Side-chain replacements in a nanobody directed at an actinomycete N-acetyltransferase

A glycine-rich loop offers a binder few side chains to grip, so much of its recognition must rest on exposed backbone. The site studied here, on an N-acetyltransferase from Actinomycetes, combined such a loop with both acidic and basic residues and a neighbouring helix bearing aromatic side chains.

The target sequence was: MTSQGTEESGTSDVSVTNDEAGQQYTASLDGESVGTAAYERSGDSIVFTHTVVEPAAEGRGVGSALVRHALDEAREQQLTVVPKCQFVAAYIERHPEYQDLTN

The starting nanobody sequence was: QVQLQESGGGLVQAGGSLRLSCAASERTFSELILGWFRQAPGREREFLAQIGSRGIRTYYAESVKDRTTISRDNAKNTVYLEMNNLNADDTGIYFCAAAWDFESDSIDEIDYWGQGTQVTVSS

A model of the two together, with the target as the first chain:
């Protein structure tokens, strides 16, 4: 974990971490948890089961940040992605760079 | 999946008001972020407004925010756009849009589009 964060006056970005104990990726915005993408590991596969964005944080790219981060990590770990939740499935359909993960 | 159908287009006098509706045929409507875009001939589709799944957040393009209102009725699976003080530059095809998530104005993140409804502003 690096202590180097980028902080600009008057703006904030979505940050994503993997809560491995809870088996979910968690997004934070302005220091508050605003969304999660739950998963289950099965061998060399990661199964995304549920994605939730807090209603007050909708429209700010939280869900896209969650899924992009999770898919990038799945690629780095050479995992096959099983998108059982509609949110992740729709994201992959719009982003062809991730479509090879679902073989 | 989600099918979106706009209504309420047509000929409108300059200075008048526009009220569009967009109905969805799917129960997942209440889970989606909804928005409105428009496209004038020969121009790129432009963002107008969006509303979160529970109606808590709204966001408007700066060019229209002073005269535009988006709302939704989840019991009727319908999203609405009202725009006042119309002028000729408001002529175009108006599209309902839905997504599981998108930043405002981000056309590339839209999951579902309506067919579009023509709005023509006359003087």
């Amino acid at each position: 974990m690096t202590s180097q964060g980028t902080e600009e006056s008057g703006t904030s970005d979505v940050s994503v971490t993997n809560d491995e104990a809870g088996q979910q990726y968690t997004a934070s915005l302005d220091g508050e948890s605003v969304g999660t993408a739950a998963y289950e590991r099965s061998g060399d596969s990661i199964v995304f089961t549920h994605t939730v964005v807090e209603p007050a944080a909708e429209g700010r790219g939280v869900g896209s940040a969650l899924v992009r981060h999770a898919l990038d990590e799945a690629r780095e770990q050479q995992l096959t992605v099983v998108p059982k939740c509609q949110f992740v499935a729709a994201y992959i359909e719009r982003h062809p760079e991730y479509q090879d993960l679902t073989n | 999946q989600v099918q979106l159908q706009e209504s309420g287009g047509g000929l409108v006098q300059a200075g008048g008001s526009l009220r569009l509706s967009c109905a969805a045929s799917e129960r997942t409507f209440s889970e989606l972020i909804l928005g409105w875009f428009r496209q004038a001939p020969g121009r790129e589709r432009e963002f107008l407004a969006q509303i979160g799944s529970r109606g808590i957040r709204t966001y408007y393009a700066e060019s229209v925010k002073d005269r535009t209102t988006i709302s939704r009725d989840n019991a009727k699976n319908t999203v609405y756009l009202e725009m006042n003080n119309l002028n000729a530059d408001d002529t175009g095809i108006y599209f309902c849009a839905a997504a599981w998530d998108f930043e405002s104005d981000s056309i590339d993140e839209i999951d579902y589009w309506g067919q579009g409804t023509q709005v023509t502003v006359s003087s």

All structures and binding outcomes were predictions, with no experimental measurements behind them. Residues were numbered sequentially along each chain, without an antibody numbering scheme.

In the starting model, the binder's CDR1 and CDR2 loops met the target between Pro55 and Arg60. CDR3 reached target residues Arg60 to Ser64 and the helix carrying Gln86, Phe87 and Arg94. Each trial began from the best design so far.

In trial 1, the sequence containing the replacement of isoleucine 110 by threonine was predicted to bind about as tightly as the starting design. Both side chains at this CDR3 position only grazed target Arg94, which suggested that their polarity mattered little. The replacement was not kept.

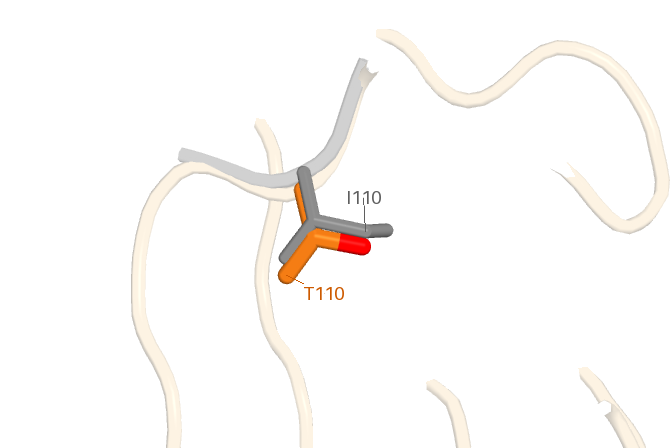
Isoleucine 110 to threonine, with the old side chain gray and the new one orange; target residues, blue in close-ups, were too distant to draw. Throughout, dashed lines are the polar contacts of just the one model drawn; the discussion ignores those that don't recur across predictions.

Trial 2 changed tryptophan 100 to glutamine, and predicted binding moved sharply downward. The CDR3 tryptophan had rested against target Gln86 and Phe87, whereas the variant could not be placed reliably on the target. Loss of the broad aromatic face was a likely cause, and tryptophan was retained.

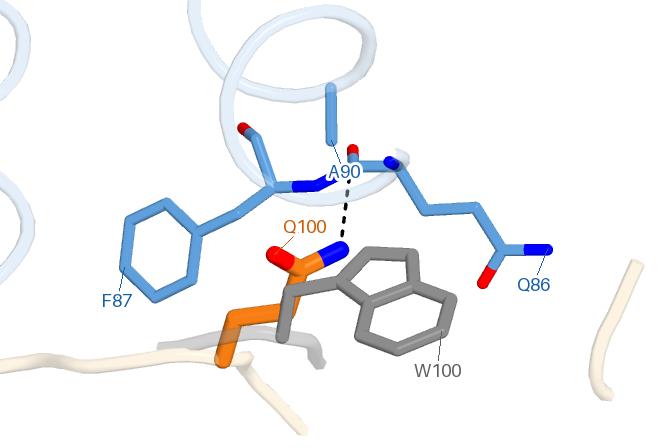
Tryptophan 100 to glutamine, with target Gln86, Phe87 and Ala90.

For the aspartate 101 to proline variant of trial 3, the computed strength of binding shrank greatly. In CDR3, Asp101 had accepted hydrogen bonds from the backbone of target Val62, Gly63 and Ser64. These residues begin a helix, where exposed amide NH groups suit a carboxylate. Proline has no equivalent acceptor, although no dependable model was obtained to show its contacts. It was rejected.

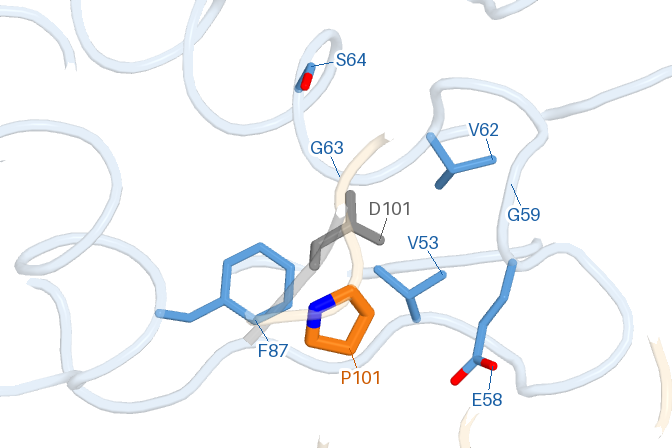
Aspartate 101 to proline, with target residues including Val62, Gly63, Ser64 and Phe87.

In trial 4, aspartate 101 to tyrosine seemed to hurt predicted binding severely. Again the bound arrangement was uncertain. Tyrosine can form hydrogen bonds, but its bulky, neutral ring probably could not reproduce the fit of a compact carboxylate against the target helix. Aspartate stayed.

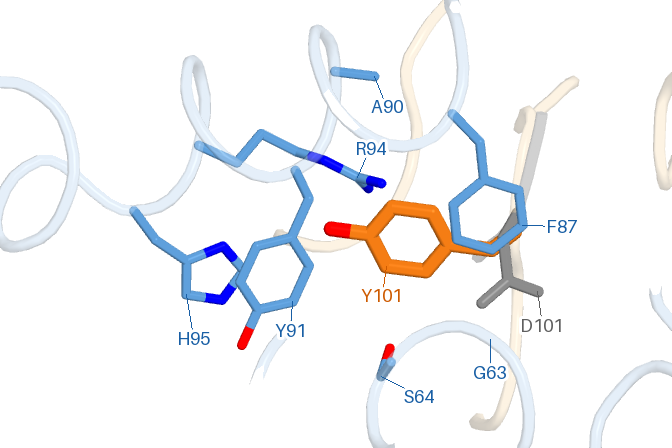
Aspartate 101 to tyrosine, with target residues including Gly63, Ser64, Phe87 and Tyr91.

Trial 5 combined isoleucine 33 to proline with isoleucine 56 to leucine, and the variant showed essentially unchanged predicted binding. In CDR1, Pro33 gave up most of the isoleucine's contact with target Glu58, while in CDR2, Leu56 settled more closely against target Pro55 and Ala56. Binder Glu103 gained hydrogen bonds to the backbone of target Gly61 and Val62, and binder Asp101 lost its contact with Gly61. These gains and losses may have cancelled, and neither replacement was kept.

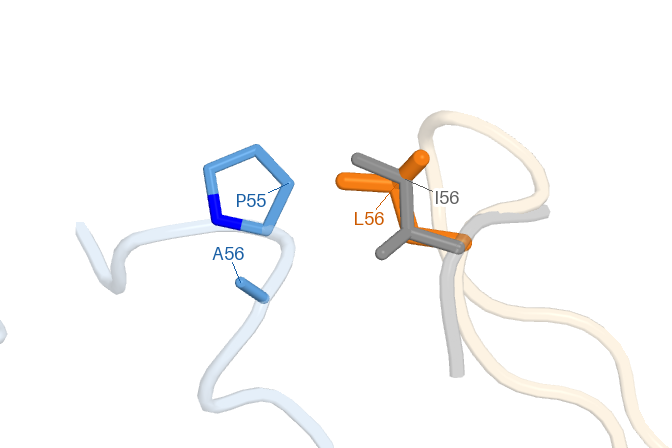
Isoleucine 56 to leucine, with target Pro55 and Ala56.

Trial 6 changed serine 53 to threonine and serine 104 to aspartate. Judged against the best design so far, the variant's modelled hold was firmer. In CDR2, Thr53 preserved the serine's backbone and side-chain hydrogen bonds to target Glu58 and added close contact with it, plausibly through the extra methyl group. In CDR3, Asp104 formed a main-chain hydrogen bond with the backbone of target Gly59, which the serine had only brushed. Binder Arg57 also gained a bond to that backbone. This trial alone could not divide the credit, and both replacements were carried forward.

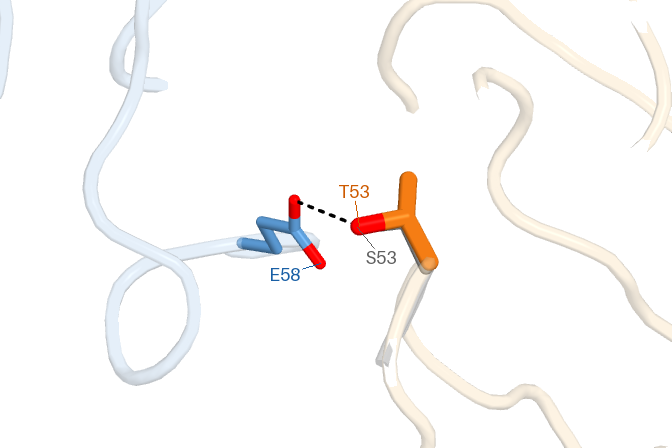
Serine 53 to threonine, with target Glu58.

In trial 7, the sequence containing aspartate 101 to glycine and aspartate 104 to leucine was predicted to bind far more loosely. Gly101 lost the hydrogen bonds to target Gly63 and Ser64, Leu104 lost the bond to target Gly59, and the binder shifted. The earlier results at position 101 pointed to the missing carboxylate, though leucine could also have contributed. Both replacements were discarded.

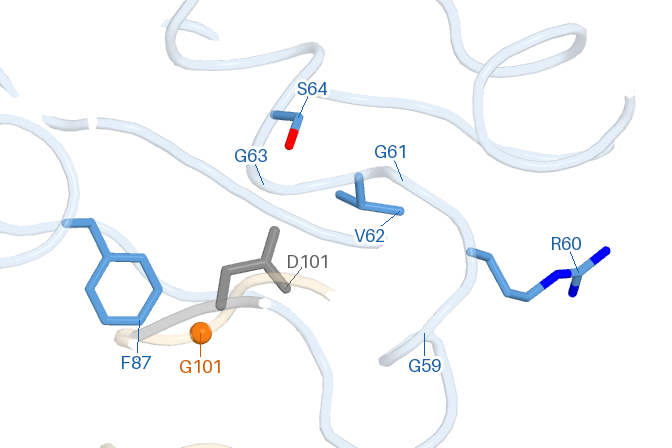
Aspartate 101 to glycine, with target Gly59 through Ser64 and Phe87.

Trial 8 changed threonine 28 to leucine, and predicted binding moved upward. This CDR1 residue made only glancing contact with target Gln86 before and after, so its own contacts did not explain the gain. Elsewhere, binder Gln50 gained a hydrogen bond to the backbone of target Gly59, and the main chain of binder Phe102 bonded to that of target Arg60, suggesting an indirect effect. Leu28 was carried forward.

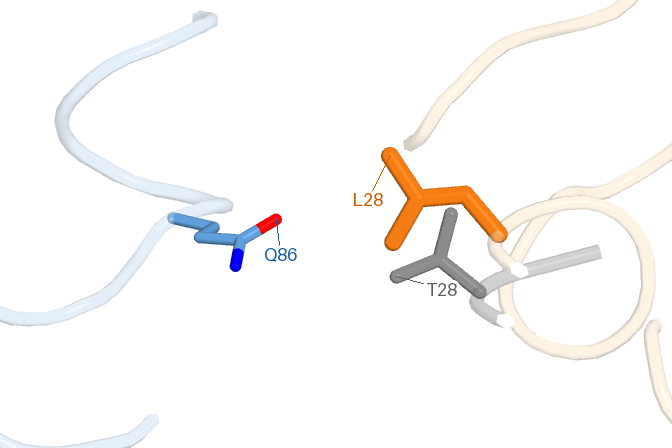
Threonine 28 to leucine, with target Gln86.

For the trial 9 variant, with arginine 54 to tyrosine and tryptophan 100 to tyrosine, the computed strength of binding persisted at about the same level. Tyr100 lay against target Gln86, Phe87 and Ala90 as tryptophan had, which suggested that another aromatic ring could serve where glutamine had not. In CDR2, Tyr54 gave up the arginine's contact with target Pro55 and only skimmed target Glu58. Neither replacement was adopted.

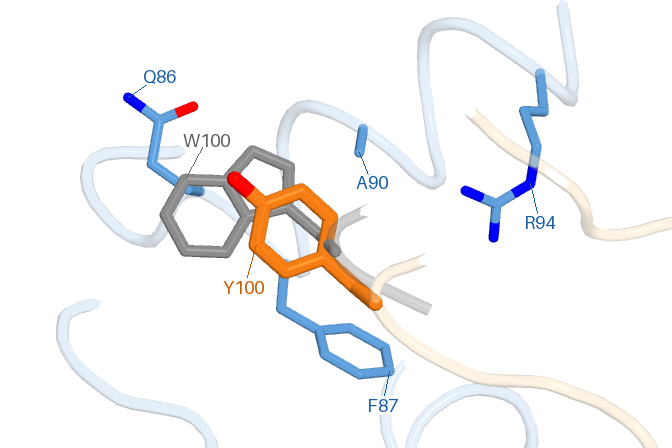
Tryptophan 100 to tyrosine, with target Gln86, Phe87, Ala90 and Arg94.

In trial 10, tryptophan 100 to tyrosine together with aspartate 101 to tryptophan seemed to hurt predicted binding greatly. Tyr100 covered the same patch and added a hydrogen bond to target Gln86. Trp101 leaned on target Phe87 but lost the bonds to target Gly63 and Ser64. Because Tyr100 had been tolerated in trial 9, position 101 was the likelier cause. The pair was dropped.

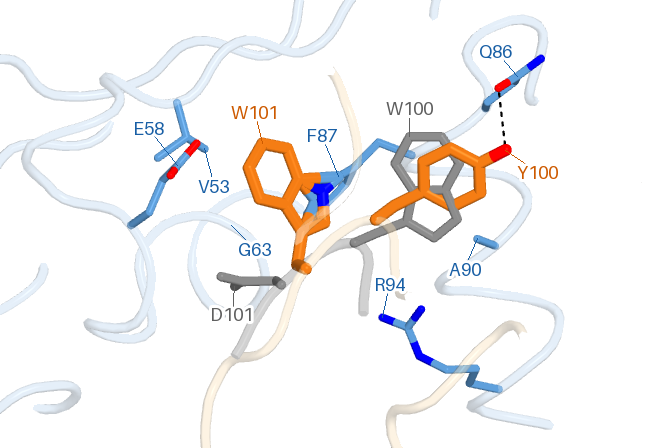
Aspartate 101 to tryptophan and tryptophan 100 to tyrosine, with target residues including Gly63, Gln86, Phe87 and Ala90.

The isoleucine 107 to glutamate variant of trial 11 showed improved predicted binding. Neither side chain at this CDR3 position made lasting contact with the target, and the only change noted was that binder Glu103 lost contact with target Gly61. The contacts therefore left the gain unexplained, although a charged group might suit an exposed position better than a hydrophobic one. Glu107 joined the best design so far.

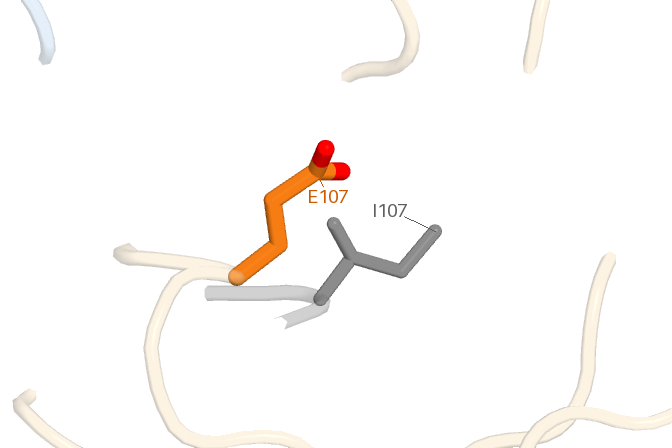
Isoleucine 107 to glutamate, with no target residue near enough to draw.

Trial 12 changed threonine 53 to aspartate. Against the best design so far, the variant's modelled hold was looser. Asp53 kept the backbone hydrogen bond to target Glu58 but lost the threonine's side-chain bond and snug fit. It also brought a negative charge close to that glutamate, so repulsion probably added to the cost. Threonine was retained.

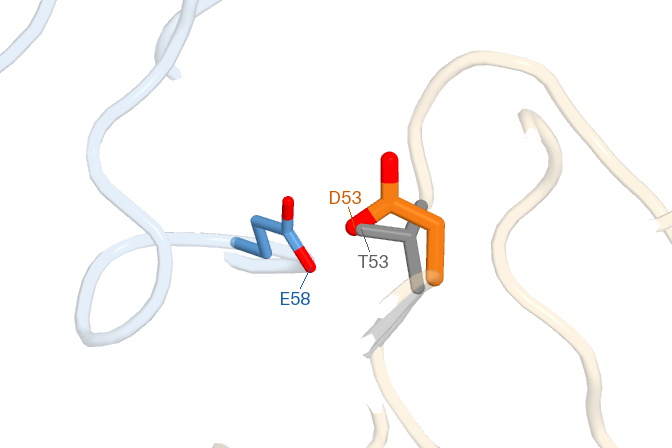
Threonine 53 to aspartate, with target Glu58.

In trial 13, the sequence containing aspartate 104 to serine was predicted to bind more loosely. This reversal isolated one replacement from trial 6 and showed that the aspartate contributed in the current design. Both residues made the same main-chain hydrogen bond with target Gly59, so direct contacts did not account for the difference. Longer-range attraction to target Arg60 or an effect on loop shape remained possible. Aspartate was kept.

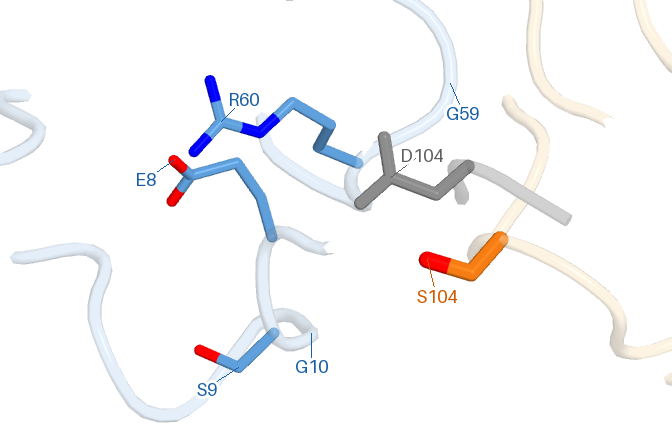
Aspartate 104 to serine, with target Glu8, Ser9, Gly10, Gly59 and Arg60.

Trial 14 changed glutamate 109 to methionine, and predicted binding moved downward. The CDR3 glutamate had formed a salt bridge with target Arg94 and a hydrogen bond with target His95. Methionine instead lay against target Tyr91 and His95, and this nonpolar contact apparently did not repay the lost polar interactions. Glutamate remained.

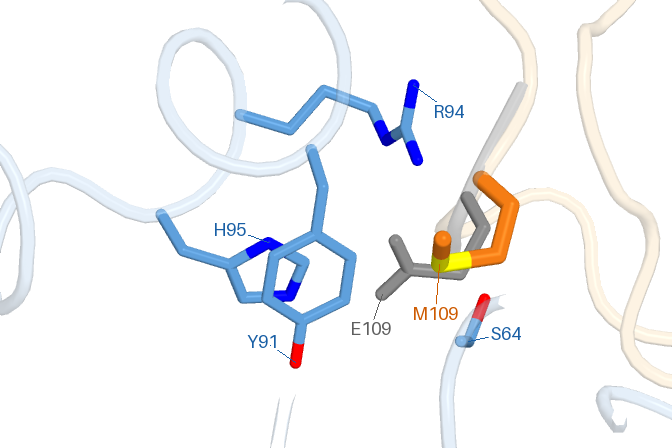
Glutamate 109 to methionine, with target Ser64, Tyr91, Arg94 and His95.

For the glutamate 31 to serine variant of trial 15, the computed strength of binding stayed much the same. This CDR1 position had no persistent target contact with either residue, consistent with its charge mattering little. The replacement was not carried forward.

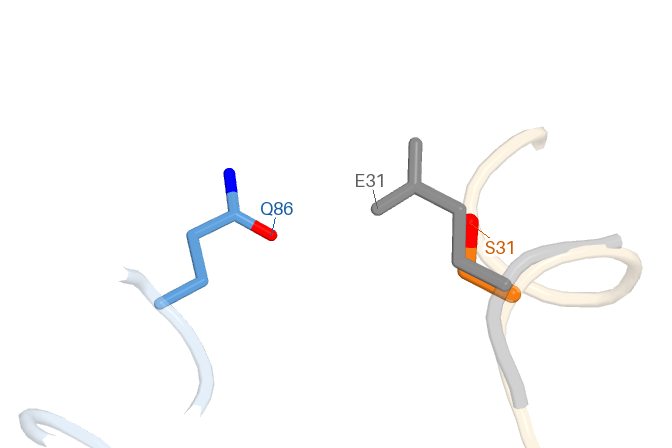
Glutamate 31 to serine, with target Gln86.

In trial 16, glycine 52 to proline with isoleucine 56 to leucine seemed to hurt predicted binding severely. Pro52 pressed against target Glu58, which glycine had scarcely reached, and Leu56 lost the isoleucine's contact with target Pro55. The binder shifted, its Thr53 no longer fitted closely against Glu58, and its Arg57 lost a hydrogen bond to that residue's backbone. Leu56 had been tolerated in trial 5, so the bulk and restricted backbone of proline were the likelier source of disruption in CDR2. Neither replacement was kept.

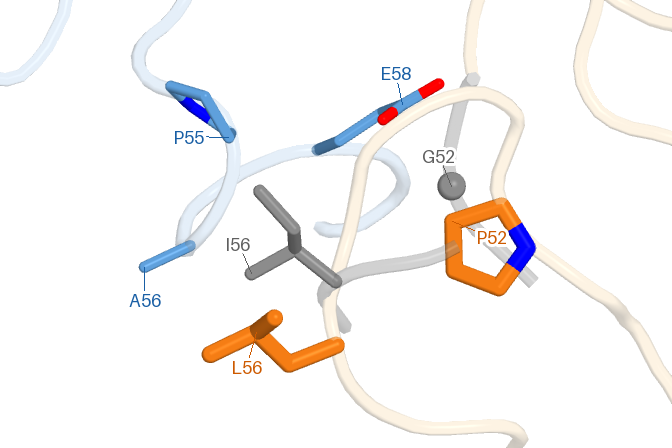
Isoleucine 56 to leucine and glycine 52 to proline, with target Pro55, Ala56 and Glu58.

The aspartate 101 to glutamine variant of trial 17 showed greatly reduced predicted binding. Gln101 touched target Gly63 and Phe87 but made none of the aspartate's hydrogen bonds to target Val62, Gly63 and Ser64. The binder shifted, and its Gln50 lost contact with target Gly59. Polarity alone thus appeared insufficient, with the charge or shorter reach of aspartate probably needed. Glutamine was rejected.

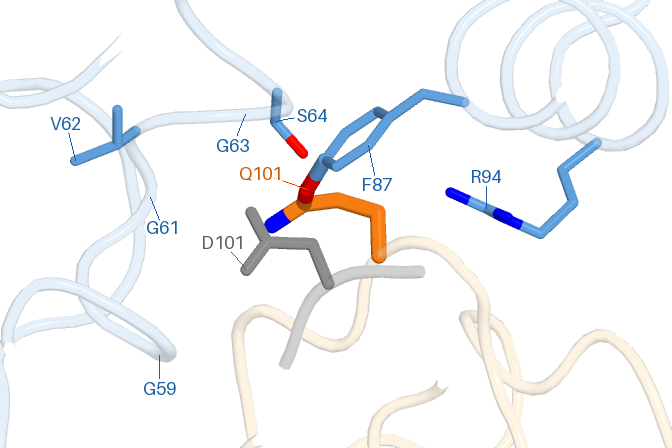
Aspartate 101 to glutamine, with target residues including Val62, Gly63, Ser64 and Phe87.

The best design overall came from trial 11 and carried threonine 28 to leucine, serine 53 to threonine, serine 104 to aspartate and isoleucine 107 to glutamate. It was predicted to bind far better than the starting design, and its interface was modelled with confidence.

Its sequence was: QVQLQESGGGLVQAGGSLRLSCAASERLFSELILGWFRQAPGREREFLAQIGTRGIRTYYAESVKDRTTISRDNAKNTVYLEMNNLNADDTGIYFCAAAWDFEDDSEDEIDYWGQGTQVTVSS

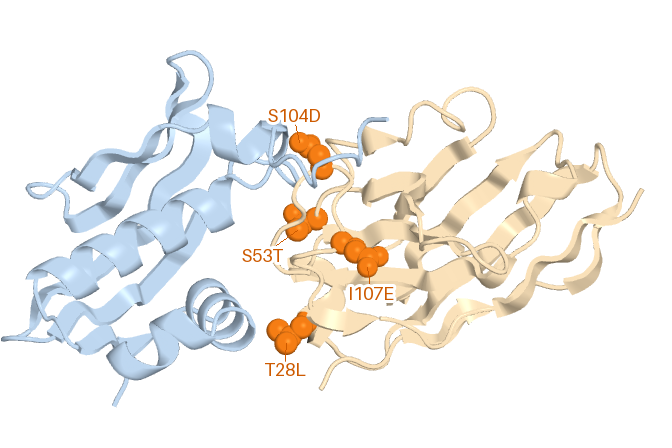
The whole final complex, with the target pale blue, the binder pale orange and the side chains that differ from the start as orange spheres.

Above all, the predictions favored aspartate at binder position 101, bonded to the start of the target helix at Val62 to Ser64. Beside it, they favored an aromatic residue at position 100 against target Gln86, Phe87 and Ala90, with tyrosine an apparent alternative to tryptophan. Target Glu58 was best met by threonine at position 53, although its advantage over serine was never isolated. Target Arg94 and His95 favored glutamate at position 109, and binder Asp111, which was not varied, also paired with Arg94. Binder Leu28, Asp104 and Glu107 helped for reasons that their side-chain contacts did not reveal.

The predictions disfavored every variant that lacked Asp101, as well as loss of the ring at position 100, an acid at position 53 and a nonpolar side chain at position 109. Proline at position 52 was probably also one to avoid. Overall, they favored preserving hydrogen bonds to the target's exposed backbone and matching its charges over trading those interactions for nonpolar bulk.